The site on Caenorhabditis elegans basement membrane proteoglycan (unc-52) poses a largely polar problem. Arginines and glutamates lie among asparagines, tyrosines and a loop of small residues with accessible backbone. A binder has to accommodate both charges and make up for the water it displaces from these groups.

Target sequence: KDRLMFAGDAEGVTISDIEERTIDRNTPFSFFKTGYLTFDGTTDGVAKYWRLPQRFLGDKVTAYGGKMEFEIEFSGSGHHSSEPMVVLKGNQNILVHRVRNQEHVLRSDSPVRITVETYETNYEQLNGAAATREDLLMVLADLDAFLIRATHVAHQTSTSLGDVSWEIAVDRYTPDGLALEVEQ

Starting antibody Fv: VH: QVQLQQWGAGLLKPSETLSLTCAVYRGTFEGHYWTWFRQPPGKGLEWIGEIYHQGSTNYNPSLRGRVSISVDTSKKQFSLKLRSVNAADTAVYYCARGRYYQWFDSWGQGTLVTVSS VL: EIVLTQSPGTLSLSPGERATLSCRASQSVTQSTLAWYQQTPGQAPRLLIFGASNRATGIPDRFSGSGSGTDFTLTISRLEPEDFVVYFCQQYSYTPWTFGPGTKVDIK

Co-folded model of the target and the binder:
């Protein structure tokens, strides 16, 4: 189980756009909220993402059937972003997860925990087509990027990320009992 | 290629509990949002609710309090119960396989449930 | 909850004609999360379009969808005999998922 606790350190997390270009190098992170990484450089209208560090990347096939969890909080107002909450890139593929009823779930100054089980049914391609199991396994086999949305509303003044974890399937399944069910 | 087959009693009296079961063949059970719909005669579909394979449920607020959906993962089955039925609950009931952010492309064959007046 | 309305309720046309069906949402459907279904009497619905404009697997190219926000359109470019059935839209932006009341395409 990989985890980011943010005890006064960004632990390799950066801010980027969806193309993974680093943005706002001159705006430092804040750690005033225990267990959170906070970034205040969100007012320029550019969609931004928390970019997870290398230990969350590479060969992550064993994460299939597991779950990822993280906490988010933001301050701001206006229309909610249409950008995906989670972006996974690997083997020249991109899969995304979008939060249901996000206007009800995501409110200014109200932290929320997001849980996404690592099944293809919780992901889609950028155009909205269903992700197949094969798509997800290929992305996980050589994971190049793991992005979490950082800009949630149009007039955002700050954004925070906390308590990131990714439970791998070994914690939930045995190799002999359930070698991740594969359907043709 | 997934196949859904549903069954249950089709004729009920007012105040009885509607009970339907849907079995899943030729597909994975894990990861999916197992869903119930109903369609009153000559009208549109209504989403009743869903159960995730681990047991979490979401129900249409219009039916919350009367509805429960359950899952038996060992049998690859999920079930609908609707308590205290009345004539307005007369409809064709469908099970379906769903995804998190969803449109539905796999449906059961439908079961007409009639509540006598 | 998002209420979907469809117009017209019944559309009377002949084989070979173009059908245009409308779906209107009571509030904006975000990220183009709108689907169209065909339903033959006595059968479960058949998915035609997802994401407002993407054809589902196996759906002929005479079916196309367009629109955004609150206004959506299903177009059948040339009606075939099997197309004279009911069509309805479904939104999946917000739970509860909701469906339109349907447009019946009748043979003239």
């Amino acid at each position: 189980k990989d985890r980011l606790m943010f005890a006064g350190d960004a632990e390799g997390v950066t801010i980027s756009d969806i193309e993974e270009r680093t943005i706002d190098r001159n705006t430092p992170f804040s750690f005033f909220k225990t267990g959170y990484l906070t970034f205040d450089g969100t007012t320029d209208g550019v969609a931004k993402y928390w970019r997870l560090p290398q230990r969350f990347l590479g060969d992550k096939v064993t994460a299939y059937g597991g779950k990822m969890e993280f906490e988010i909080e933001f301050s701001g107002s206006g229309h909610h972003s249409s950008e995906p909450m989670v972006v996974l890139k690997g083997n020249q593929n991109i899969l995304v997860h979008r939060v249901r009823n996000q206007e009800h779930v995501l409110r200014s100054d109200s932290p929320v925990r997001i849980t996404v089980e690592t099944y293809e049914t919780n992901y889609e391609q950028l155009n909205g087509a269903a992700a197949t199991r094969e798509d997800l396994l290929m992305v996980l086999a050589d994971l190049d990027a793991f992005l979490i949305r950082a800009t949630h509303v149009a007039h955002q003044t700050s954004t925070s990320l906390g308590d990131v974890s990714w439970e791998i399937a070994v914690d939930r399944y045995t190799p002999d009992g359930l070698a991740l069910e594969v359907e043709q | 290629q997934v196949q859904l087959q549903q069954w249950g009693a089709g004729l009920l009296k007012p105040s009885e509990t509607l009970s339907l079961t849907c079995a899943v063949y030729r597909g994975t059970f894990e990861g999916h949002y197992w869903t119930w719909f109903r369609q009153p005669p000559g009208k549109g579909l209504e989403w009743i609710g869903e159960i995730y394979h681990q047991g979490s449920t979401n129900y249409n607020p219009s039916l919350r309090g009367r509805v429960s959906i359950s899952v038996d993962t060992s049998k690859k089955q999920f079930s609908l119960k609707l308590r205290s039925v009345n004539a307005a609950d007369t409809a064709v009931y469908y099970c379906a396989r769903g995804r998190y952010y969803q449109w539905f492309d796999s449906w059961g064959q439908g079961t007409l449930v009639t509540v006598s007046s | 909850e998002i209420v979907l309305t469809q117009s017209p309720g019944t559309l009377s046309l002949s084989p070979g004609e173009r059908a245009t069906l409308s779906c209107r949402a009571s509030q904006s459907v975000t990220q183009s999360t709108l689907a169209w279904y065909q339903q033959t009497p006595g059968q479960a619905p058949r998915l035609l379009i997802f994401g407002a404009s993407n054809r589902a697997t196996g759906i002929p190219d005479r079916f196309s969808g367009s629109g955004s926000g609150t206004d959506f359109t299903l177009t059948i470019s040339r009606l075939e005999p099997e197309d004279f059935v009911v069509y309805f839209c479904q939104q999946y932006s917000y739970t509860p998922w909701t469906f339109g009341p349907g447009t019946k395409v009748d043979i003239k």

All structures and changes in binding described here are computed predictions, not measurements. Numbering runs sequentially along each chain. Binder residues carry VH or VL, and residues without a chain label belong to the target.

## Candidate 1: VH 32 and 99

H to F at VH position 32, with R to Y at VH position 99, is predicted to be strongly unfavorable for binding. Both new rings rest against T121, as the old side chains do. However, VH R99 in CDR-H3 also hydrogen-bonds to the backbone of E120, Y123 and A131, and tyrosine keeps none of those bonds. That loss may contribute, although the paired edits prevent assigning a cause. The start remains the working design.

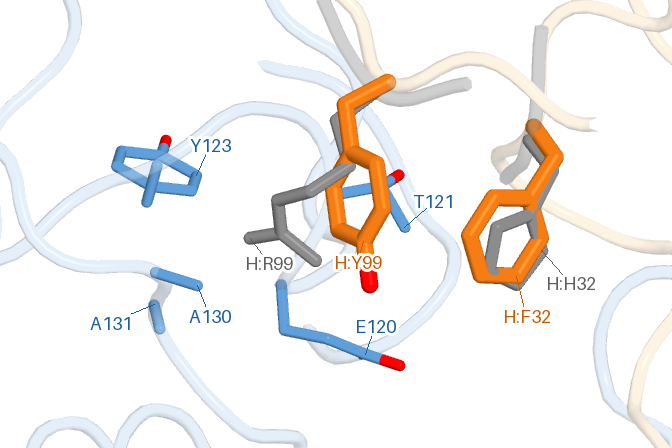
R to Y at VH 99 and H to F at VH 32 are shown with E120, T121, Y123 and A131, with old side chains gray, new ones orange and target residues blue. Throughout, dashed lines are the polar contacts of just the one model drawn; some don't hold up in repeat predictions, and the text doesn't count them.

## Candidate 2: VH 31

The edit is G to S at VH position 31, and predicted affinity worsens sharply. This CDR-H1 glycine hydrogen-bonds to T121 through its backbone, while the serine variant cannot be placed reliably on the target. The loop may need glycine's small size or unusual backbone angles, so the working design keeps it.

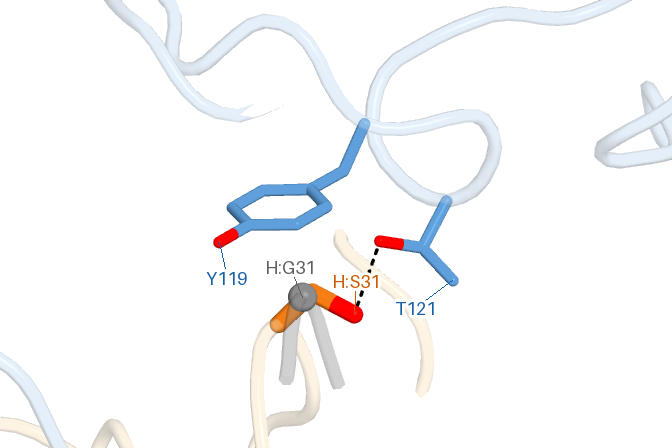
G to S at VH 31 is shown with Y119 and T121.

## Candidate 3: VH 27 and 30

With G to H at VH position 27 and E to V at VH position 30, the binder is predicted to bind far less tightly. In the working design, VH G27 has no stable target contact and VH E30 lies against Y119. The variant gives no trustworthy complex, so contacts cannot explain the drop, though a disturbed CDR-H1 shape is possible. Neither edit is kept.

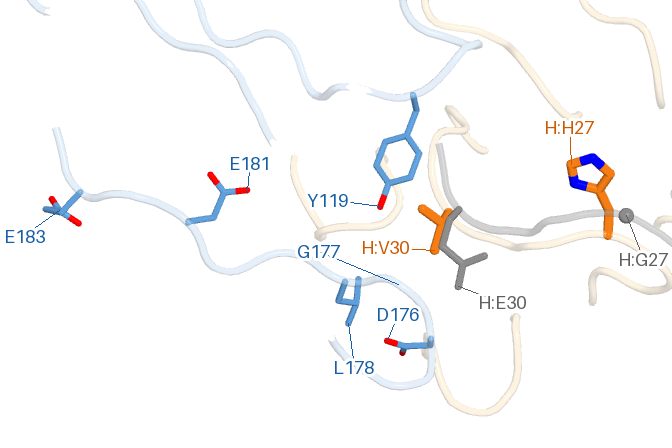
E to V at VH 30 and G to H at VH 27 are shown with target residues including Y119, E181 and E183.

## Candidate 4: VH 32 and VL 54

As a result of H to Y at VH position 32 and N to H at VL position 54, predicted affinity increases. VH Y32 preserves the packing against T121. In CDR-L2, VL N54 only grazes N127, whereas histidine hydrogen-bonds to its backbone and lies along N127, G128 and A129. A flat, polar ring plausibly suits this stretch of mostly small residues, though either edit could supply the gain. Both enter the working design.

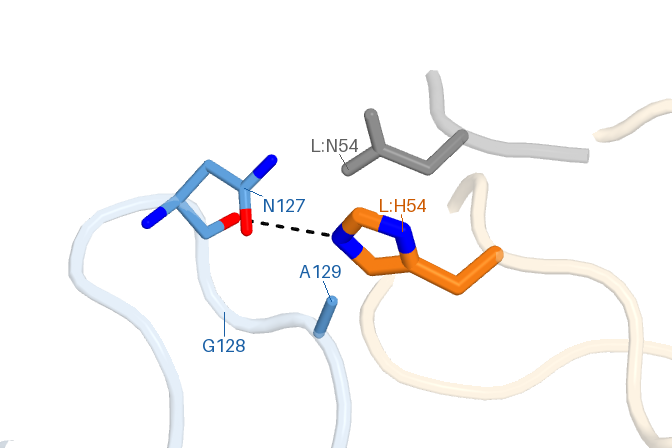
N to H at VL 54 is shown with N127, G128 and A129.

## Candidate 5: VH 28

Think of T to E at VH position 28 as a downgrade to predicted binding. Threonine hydrogen-bonds to R133, and glutamate replaces that bond with packing and a salt bridge. Elsewhere, VH H53 loses its contact with Y119. The new charge pair may not repay the cost of shedding water and shifting its neighbors. Threonine stays.

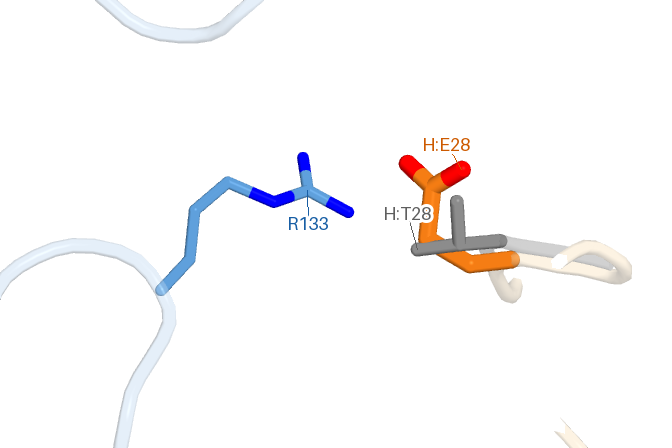
T to E at VH 28 is shown with R133.

## Candidate 6: VH 32 and 53

Y to H at VH position 32, with H to K at VH position 53, is computed to be highly unfavorable for binding. The first edit restores the starting residue beside T121. The second removes a CDR-H2 ring that hydrogen-bonds to E117 and leans on Y119. Lysine might seem a natural partner for E117, but no dependable bound structure emerges to support that pairing. Both edits are set aside.

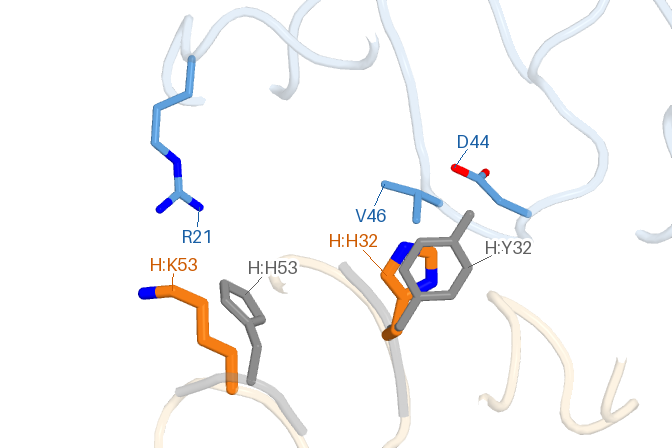
H to K at VH 53 and Y to H at VH 32 are shown with R21, D44 and V46, with the old binder laid onto the new pose.

## Candidate 7: VH 31 and 100

The edits are G to N at VH position 31 and Y to Q at VH position 100, and modelled affinity falls steeply. In the working design, VH Y100 packs against H97, R100 and N122, and both positions bond to T121 through their backbones. The variant's placement is too uncertain to interpret. Its resemblance to candidate 2 casts suspicion on losing the glycine, and neither edit carries forward.

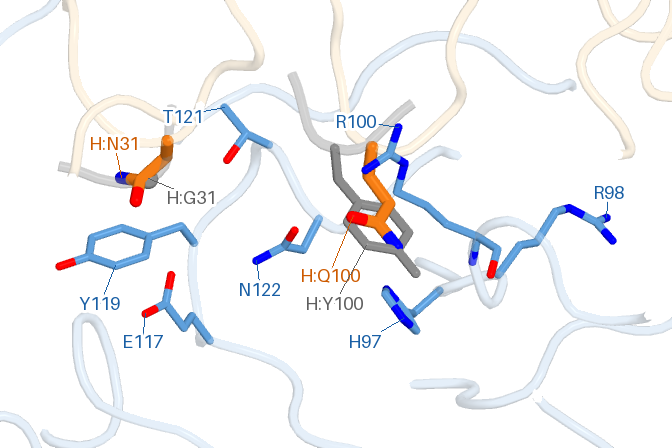
Y to Q at VH 100 and G to N at VH 31 are shown with H97, R100, T121 and N122.

## Candidate 8: VH 99 and VL 50

With R to K at VH position 99 and F to W at VL position 50, the binder is expected to bind much less tightly. VH R99 bonds to target backbone, and the framework residue VL F50 sits against A130. Lysine keeps the charge but lacks arginine's broad array of donors, while tryptophan adds bulk. Without a reliable model of the complex, either could be responsible. The working design is unchanged.

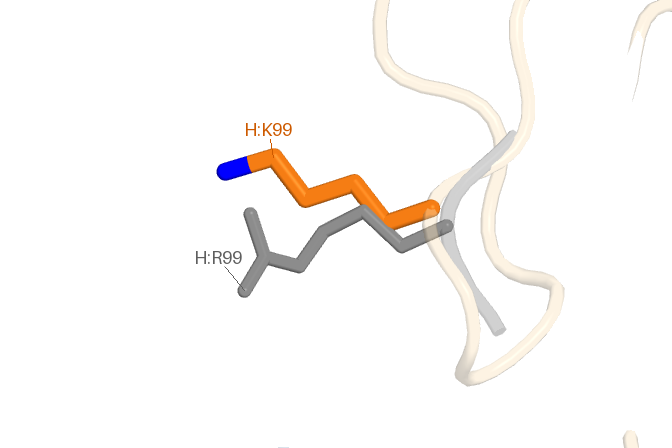
R to K at VH 99 is shown with the old binder laid onto the new pose.

## Candidate 9: VL 33 and 50

As a result of T to Y at VL position 33 and F to Y at VL position 50, computed affinity rises. VL T33 makes no lasting contact, but tyrosine reaches E124, packing against it and forming a hydrogen bond. VL Y50 keeps the contact with A130, bonds to its backbone and also covers A129. Rings tipped with hydroxyls appear to suit this polar surface, although their separate contributions are unknown. Both join the working design.

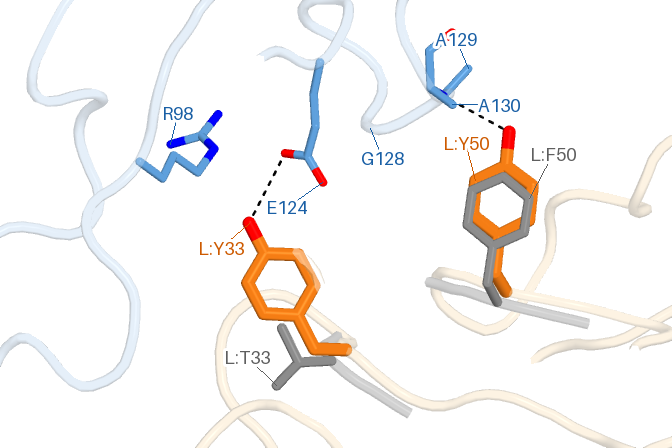
F to Y at VL 50 and T to Y at VL 33 are shown with E124, A129 and A130.

## Candidate 10: VH 99 and VL 97

Think of R to T at VH position 99, with W to D at VL position 97, as roughly neutral for predicted binding. Threonine still touches T121 but gives up arginine's bonds to the E120 and A131 backbone. At VL 97, packing against R100 gives way to a salt bridge, while VH E50 loses its own bridge to that residue. Gains and losses may cancel, and VH R99 is evidently replaceable in this combination. The pair is not adopted.

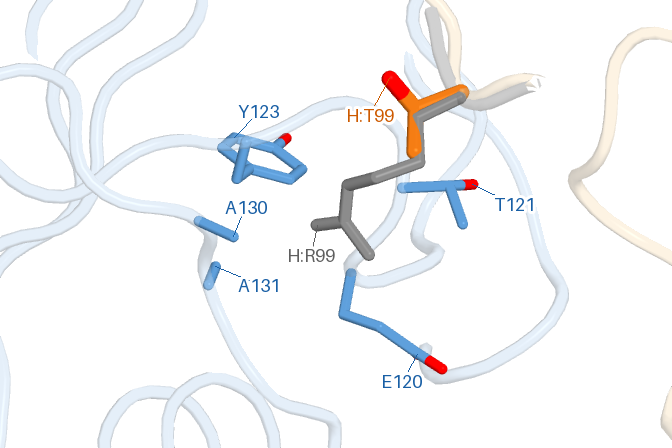
R to T at VH 99 is shown with E120, T121 and A131.

## Candidate 11: VH 28 and 100

T to D at VH position 28, with Y to Q at VH position 100, is unfavorable for modelled binding. Aspartate forms a salt bridge with R133 but also comes near the like charge of E120. Glutamine retains much of tyrosine's contact with H97, R100, T121 and N122. As in candidate 5, an acid at VH 28 may be the liability, although losing the ring could also matter. Neither edit is retained.

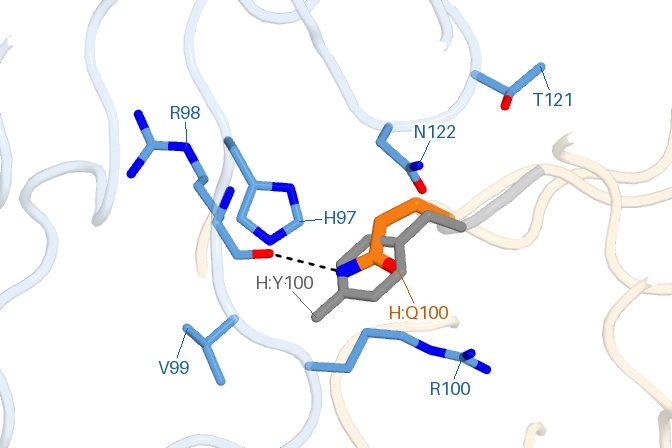
Y to Q at VH 100 is shown with H97, R98, R100, T121 and N122.

## Candidate 12: VH 54 and VL 97

The edits are Q to N at VH position 54 and W to M at VL position 97, and predicted affinity improves. The shorter amide loses its hydrogen bond to E117, and methionine gives up tryptophan's packing against R100, so the direct contacts do not explain the gain. Neighbors may settle better, since VH H53 regains Y119 and VH Q102 now meets R100. The working design takes both edits.

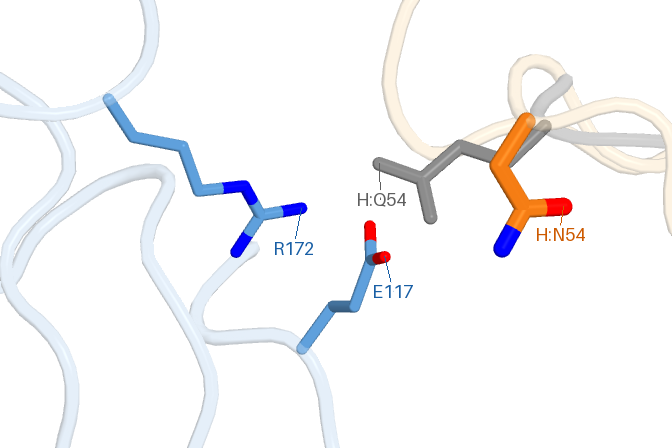
Q to N at VH 54 is shown with E117 and R172.

## Candidate 13: VH 52

With Y to H at VH position 52, the binder is predicted to hold the target less tightly. Both side chains hydrogen-bond to E117, but only tyrosine also packs against it, and the adjacent VH H53 loses Y119 after the edit. The larger ring's packing therefore seems to matter here. Tyrosine stays.

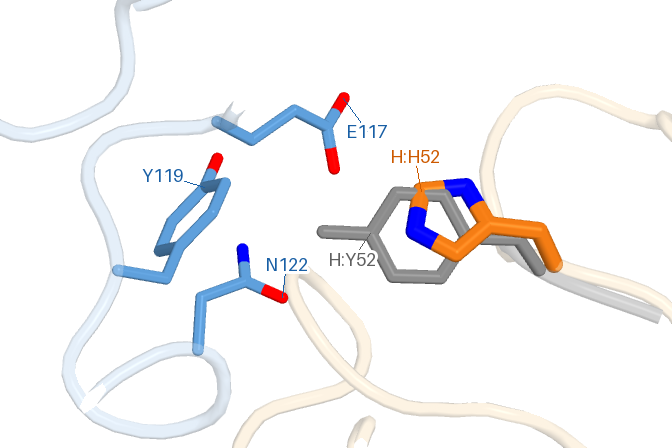
Y to H at VH 52 is shown with E117, Y119 and N122.

## Candidate 14: VH 101 and VL 95

As a result of Y to Q at VH position 101 and T to N at VL position 95, expected affinity increases. Glutamine keeps the bond to the R98 backbone but sheds tyrosine's bond to N122 and its packing against R98, Y123 and E124. VL N95 engages N101 much as threonine does. The benefit may be indirect, as VH R99 recovers contacts with Y123 and A130, and VH T28 bonds to R133. Both edits are kept.

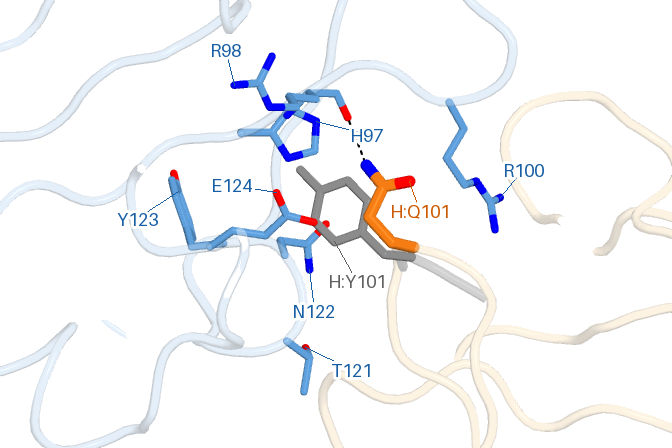
Y to Q at VH 101 is shown with R98, N122, Y123 and E124.

## The resulting interface

Candidate 14 is the best design overall, with a confidently modelled interface and far better predicted binding than the start. It carries Y32, N54 and Q101 in VH, and Y33, Y50, H54, N95 and M97 in VL.

Final sequence: VH: QVQLQQWGAGLLKPSETLSLTCAVYRGTFEGYYWTWFRQPPGKGLEWIGEIYHNGSTNYNPSLRGRVSISVDTSKKQFSLKLRSVNAADTAVYYCARGRYQQWFDSWGQGTLVTVSS VL: EIVLTQSPGTLSLSPGERATLSCRASQSVTQSYLAWYQQTPGQAPRLLIYGASHRATGIPDRFSGSGSGTDFTLTISRLEPEDFVVYFCQQYSYNPMTFGPGTKVDIK

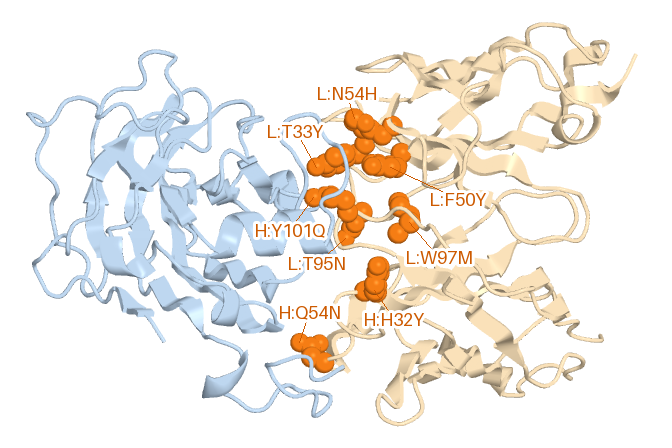
The final complex shows the target in pale blue, the binder in pale orange and side chains that differ from the start as orange spheres.

The predictions favor a binder that combines close packing with hydrogen bonds to target backbone. At the center, VH R99 reaches the backbone of E120, Y123 and A131, VH Y100 lies against H97, R100 and N122, and VH E50 pairs with R100. These are sensible defaults, though none is tested alone. Single edits give firmer support to glycine at VH 31, tyrosine at VH 52 and neutral threonine at VH 28.

In VL, paired edits favor polar rings: tyrosine at 33 for E124, and tyrosine at 50 and histidine at 54 for the loop from N127 to A130. Bulk is not favored everywhere, since the best design does without rings at VH 101 and VL 97. The predictions argue against adding a side chain at VH 31, shrinking the ring at VH 52 to histidine, or placing an acid at VH 28 merely because a salt bridge is within reach.